User: The target is the crossover junction endodeoxyribonuclease RuvC from Alphaproteobacteria: MRILGLDPSLSSTGWGIIEVESNRMRYVADGYIKTDAKMNIADRLAVIHNCLNEVLAAYRPDEAAIEQVFLNDNPTSTIKLGMARGVVILAPSLFGITVTEYEPNKIKKAVVGVGKAAKNQVETMVKILLPGCRPKNNDSSDALAIAICHFNNRGIRKLGGGS
The starting design is an 80-residue minibinder: SLTFRERLRMMREVMASLAEDDRVESGLFMVRDLRLLMAEDAEEGGSDPEEDIEEVKRELREWERELRRMERRQRRRERQ

This is the structural model for those sequences.
Amino acid sequence: MRILGLDPSLSSTGWGIIEVESNRMRYVADGYIKTDAKMNIADRLAVIHNCLNEVLAAYRPDEAAIEQVFLNDNPTSTIKLGMARGVVILAPSLFGITVTEYEPNKIKKAVVGVGKAAKNQVETMVKILLPGCRPKNNDSSDALAIAICHFNNRGIRKLGGGS
Amino acid sequence: SLTFRERLRMMREVMASLAEDDRVESGLFMVRDLRLLMAEDAEEGGSDPEEDIEEVKRELREWERELRRMERRQRRRERQ
């Protein structure tokens, strides 16, 4: 089965896909979706939707995961991120794929073993944990970390019923 | 692609860059995950025939022993 990790952003949405077989995870693909700030917002959202649909159609993930965000300072930036997140959640949902949210510290704990890891420590661990993975950029690396978090929290790595 | 020795070295570097109180927990997590990756690779017939897997296993056991010693020192500080 396949897990899609998603790191929404109006300017550069990251995505990453891992394969899960028994108690193992394997790198499948990663990428990012850029939009131009000169485009009106409706066109930028359409680019994200259309590109994400291509990813969903090509890779057919079974489950999806997204990072939970906490925004508090800039109303315009908050609204724009919310619009991007809405599209990023909607697209998998239209394919019948459940989207699960994870707190940033839970993602770091799943990848590094502790919740107080720096971004570069997480990114290094993604490459170590996913053989053959060379993430396209920081956004796609973060999306792969989110997918790893979902893998660890499904209970698949714990045999014998101990969660 | 990265060898298991390279992964072990990189994991130790990541662990060393963490706050001291986090190193044992993170290090033991990394030992466990690297063992799973190596076991998975062996089931698939081995990806790098030139890599000395038994030497990497020995180094990993030594690192785990070092982490367990660090863990015992942390526990002793609670008694003082």
How does it sit?

Advisor: All structures and binding effects here are model predictions, not experimental findings. The binder's first helix lays R7, M10, M11, V14 and S17 along the target helix carrying Q121, T124, M125 and I128. Loop residue L18 and the second helix's D22, E25, S26 and F29 cover the target's A110 to V114. Further along that helix, M30, D33 and L37 meet target M125, L129 and P131, while E40, E43 and E44 face R24 on a target strand.

User: What do the binder substitutions L18A, L37V and E40Y do?

Advisor: Predicted binding is much weaker, with no reliable placement. Shortening both leucines may remove nonpolar cover from target V112, V114 and P131.

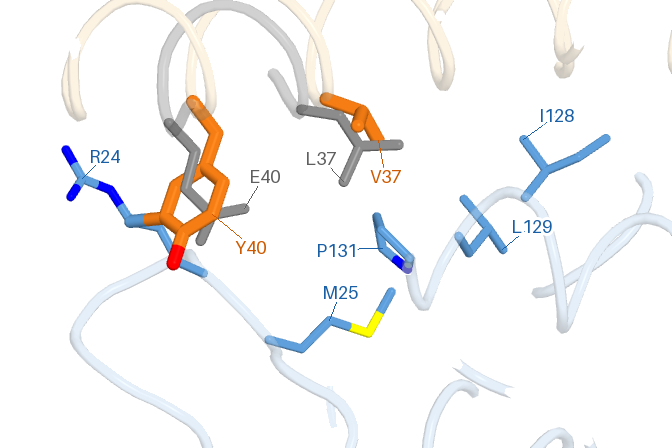
E40Y and L37V near target R24, L129 and P131, with old side chains gray, new ones orange and target residues blue. Here and below, any dashes link polar atoms that lie close in one sampled model; a bond that most other predictions lack is treated as absent in the text.

User: What about L2I, E25F and E44D?

Advisor: This candidate comes out far behind in the prediction. D44 keeps the salt bridge to target R24, and I2 makes no lasting contact. F25 meets target G113 instead of V114, while binder S26 loses V114 and F29 loses V111, suggesting a disturbed fit around that loop.

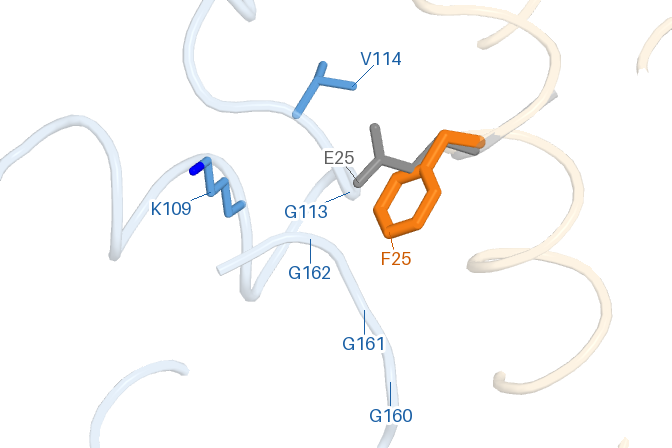
E25F beside target G113 and V114.

User: And L2N, V14I and D33A?

Advisor: Predicted binding is stronger, making this the current lead. N2 has no stable contact, and I14 keeps valine's partners. A33 only grazes target L129, which binder L37 now reaches. Removing a charge beside that leucine may help, though the substitutions arrive together.

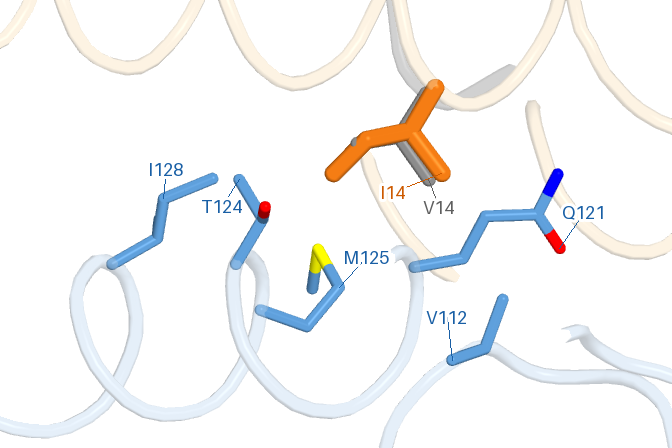
V14I beside target Q121, T124 and M125.

User: How do L18D, F29W and L37M fare?

Advisor: They are predicted to destabilize the complex greatly, leaving its arrangement uncertain. Aspartate brings charge where L18 touched target V114, and tryptophan may overfill F29's site at A110 to G113.

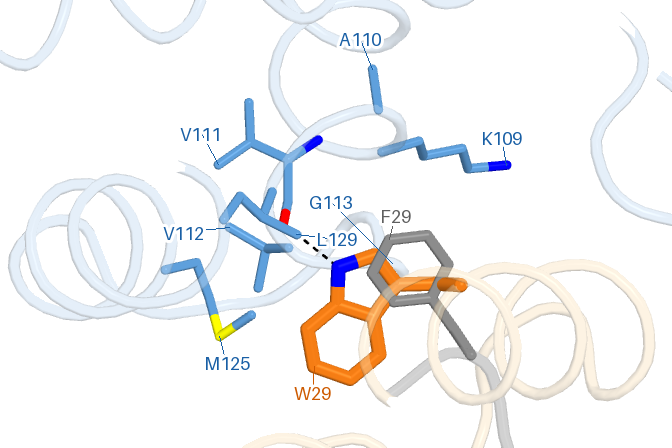
F29W beside target A110 to G113.

User: What happens with S17T, D22N and E44P?

Advisor: The candidate falls behind in the prediction. T17 still hydrogen-bonds to target Q121 and N22 still touches V114. P44 loses the R24 salt bridge and may also distort the binder's helix.

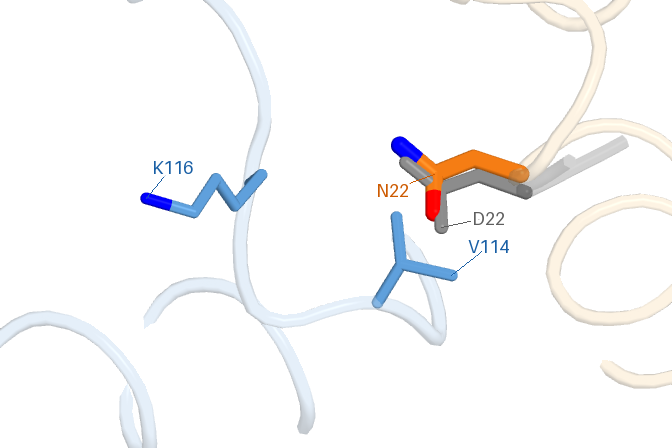
D22N near target V114 and K116.

User: What does I14V do alone?

Advisor: It is predicted to stabilize the complex and joins L2N and D33A in the current lead. Both residues touch target Q121, T124 and M125, so the contacts do not explain the gain. The smaller valine may fit more comfortably between the helices.

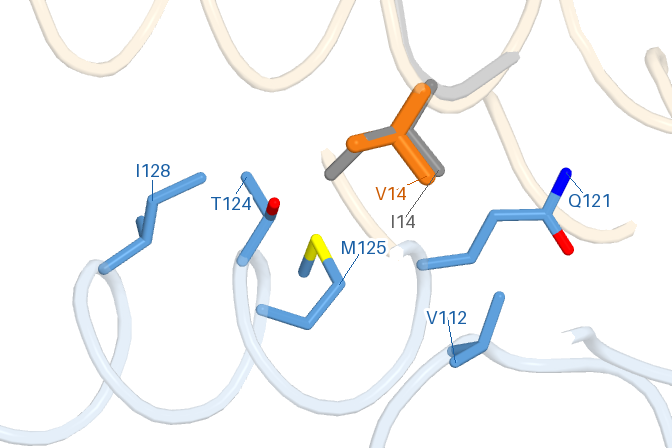
I14V beside target Q121, T124 and M125.

User: And V14I with L37K and E40K?

Advisor: Predicted binding is far weaker, and no dependable pose emerges. Isoleucine held a pose earlier, which points toward the lysines: one replaces a nonpolar partner of target L129, and the other may repel R24.

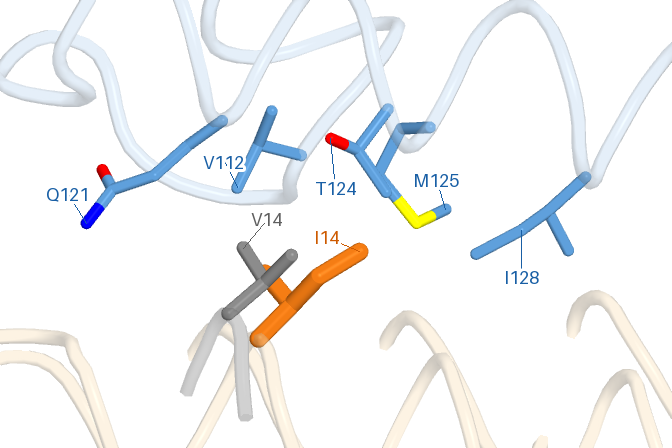
V14I near target Q121, T124 and M125.

User: How about R7M, V14F and L18M?

Advisor: These come out far behind in the prediction, without a settled placement. Phenylalanine may crowd V14's site, though the methionines also alter partners of target I128, P131, V112 and V114.

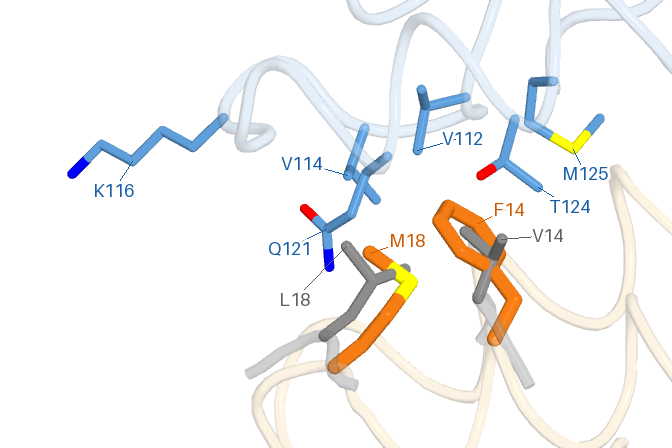
V14F and L18M near target V112, V114, Q121 and M125.

User: What of V14S, S26M and D52Y?

Advisor: Predicted binding weakens sharply. Polar S14 gains a hydrogen bond with target Q121 but loses M125. M26 touches V112, V114 and Q121, yet cannot make serine's hydrogen bond to the V112 backbone. Binder L18 loses V112 and M10 loses I128, despite a new salt bridge from D22 to target K116. Y52, in the third helix, stays off the interface.

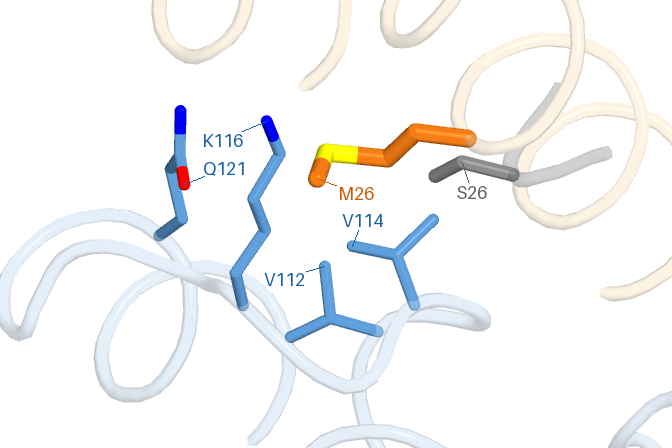
S26M beside target V112, V114 and Q121.

User: And M11I, E25A and E44F?

Advisor: A large destabilization is predicted. The shorter, branched I11 keeps target I128 but loses M125, and A25 scarcely reaches V114. F44 rests against R24 but cannot form the salt bridges that E44 makes with R24 and R26 in the current lead.

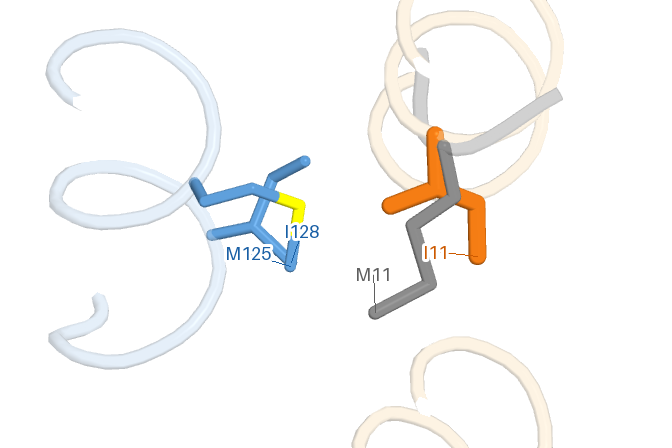
M11I beside target M125 and I128.

User: What follows from L18W, F29N and E44Q?

Advisor: Predicted binding is much weaker, with no trustworthy pose. Tryptophan may crowd target V112 and V114, asparagine replaces F29's broad nonpolar face, and glutamine lacks the charge for salt bridges.

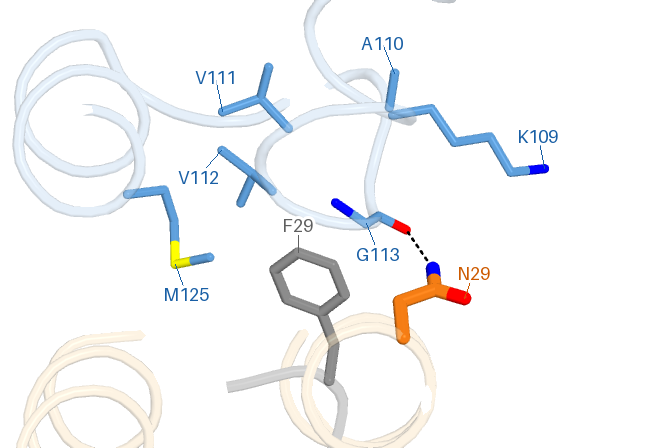
F29N near target A110 to G113.

User: How do D22V, S26F and E40Q compare?

Advisor: They land far behind in the prediction, and the binder's position is unresolved. Like methionine, F26 lacks the hydroxyl that bonds to target V112. The effects of changing V114's and R24's partners cannot be separated from that loss.

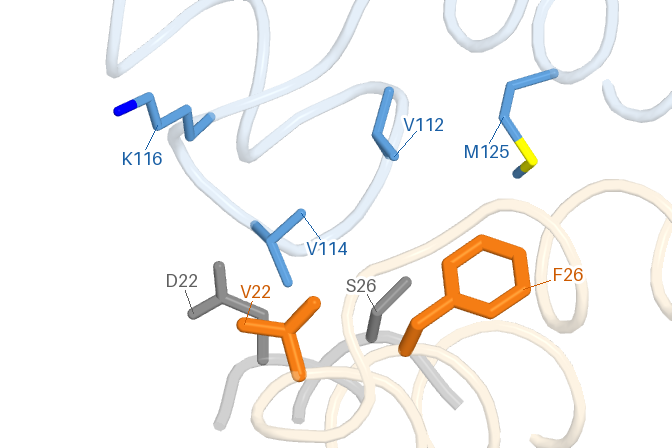
S26F and D22V near target V112, V114 and K116.

User: What about R7S, D22K and M30A?

Advisor: The complex is predicted to be far less stable, with no clear pose. S7 and A30 are probably too short to cover target I128 and M125, and K22 brings positive charge near K116.

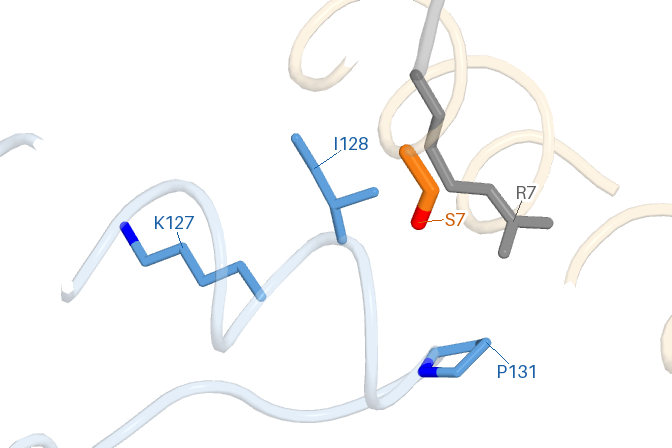
R7S, overlaid on the current lead's pose, near target I128 and P131.

User: And L28F, M30F and E44S?

Advisor: Predicted binding is weaker. Position 28 remains off the interface. F30 keeps target M125 and adds V112, but binder S26 loses V114. S44 offers only a hydrogen bond to R24, plausibly a poor exchange for salt bridges.

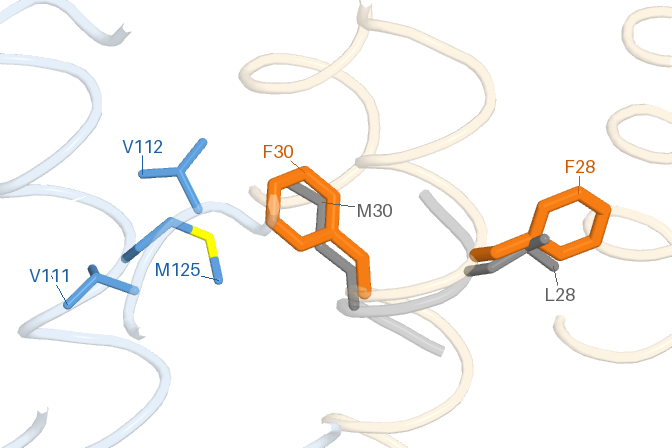
M30F and L28F, with target V111, V112 and M125.

User: How do L18I, F29V and L37Q do?

Advisor: This candidate comes out well behind in the prediction, a large loss. V29 gives up phenylalanine's whole patch, and binder I18, E25 and S26 all lose target V114. Q37 trades L129 for P131 and a hydrogen bond to the I128 backbone, which apparently cannot compensate.

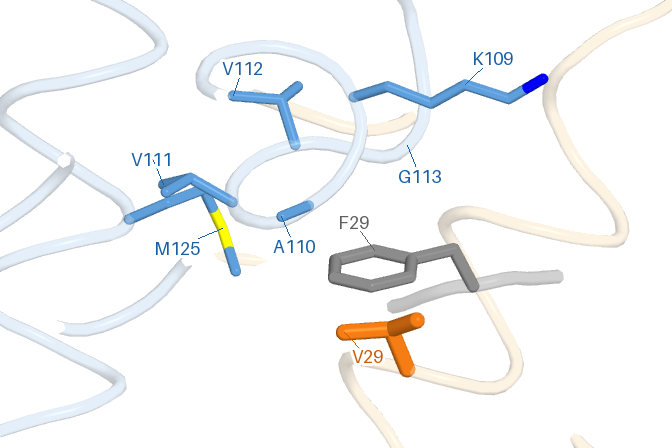
F29V beside target A110 to G113.

User: What does E40Y do alone?

Advisor: Predicted binding is essentially unchanged, so the current lead stays. Y40 still lies against target R24 and adds a hydrogen bond to the N23 backbone. This tolerance suggests that L18A, L37V or both drove the first candidate's loss.

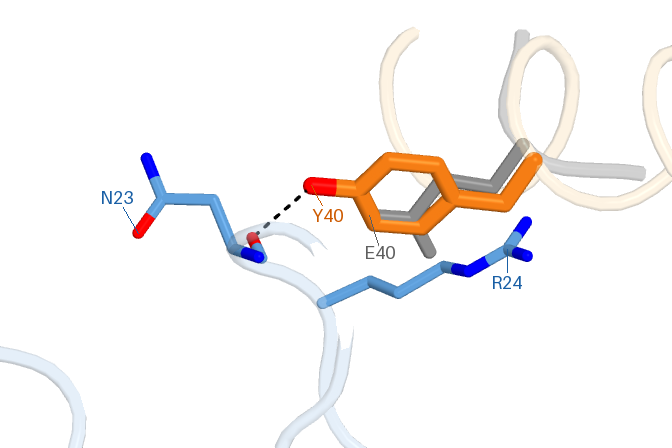
E40Y beside target N23 and R24.

User: And L18R, F29W and E44L?

Advisor: They are predicted to destabilize the complex severely, leaving no credible placement. Arginine puts charge by target V112 and V114, tryptophan may again be too bulky, and leucine cannot form salt bridges with R24 or R26.

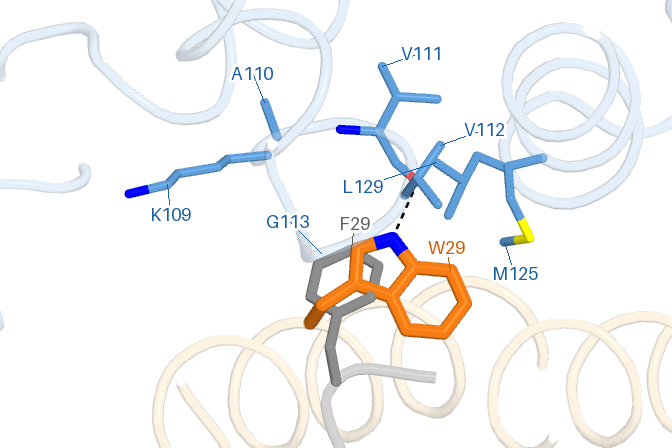
F29W near target A110 to G113.

User: What about N2L, R7K and E40F?

Advisor: This candidate comes out ahead in the prediction and becomes the current lead. L2, in the binder's opening loop, rests against target K127, where asparagine made no lasting contact. K7 keeps I128 but loses P131, and F40 lies against R24, a reasonable partner for an aromatic ring. Binder L37 gains I128, while V14 loses M125. No single substitution can take the credit.

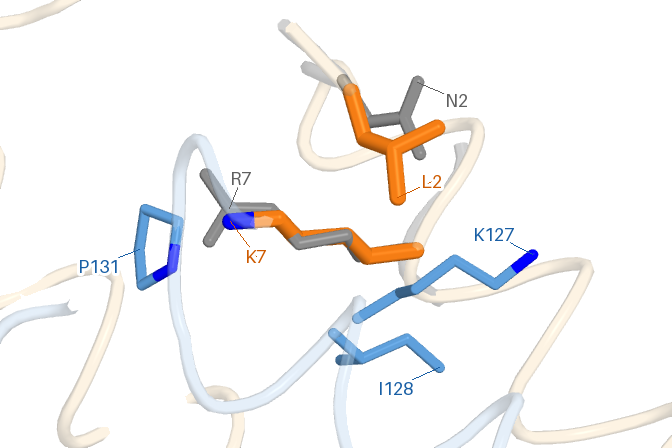
R7K and N2L near target K127, I128 and P131.

User: Which design is best overall?

Advisor: That one, with a confidently modelled interface and far stronger predicted binding than the start. Positions 2 and 14 have reverted, leaving R7K, D33A and E40F: SLTFREKLRMMREVMASLAEDDRVESGLFMVRALRLLMAFDAEEGGSDPEEDIEEVKRELREWERELRRMERRQRRRERQ

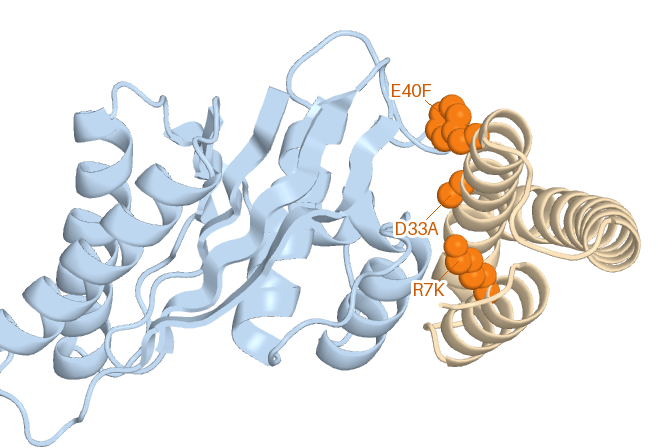
The whole final complex, with the target pale blue, the binder pale orange and side chains that differ from the start as orange spheres.

User: What does this target want from a binder?

Advisor: The predictions favor close nonpolar cover of two neighboring patches. Against the target's Q121 to L129 helix, that means binder M10, M11, M30 and L37, a compact valine at 14 and a long side chain at 7, with S17 hydrogen-bonding to Q121. Around target A110 to V114, they favor L18, F29 and a small S26 that bonds to the backbone, flanked by D22 and E25. Glutamates at 43 and 44 suit the target's arginines, position 40 accepts an aromatic ring, and the best design has leucine at 2 and alanine at 33.

The predictions argue against charge on the nonpolar patches, bulk at 14 or 26, replacing L18 or F29, and removing the charge at 44. Most of these warnings come from combined substitutions, so they are less certain than the preference for valine over isoleucine at 14.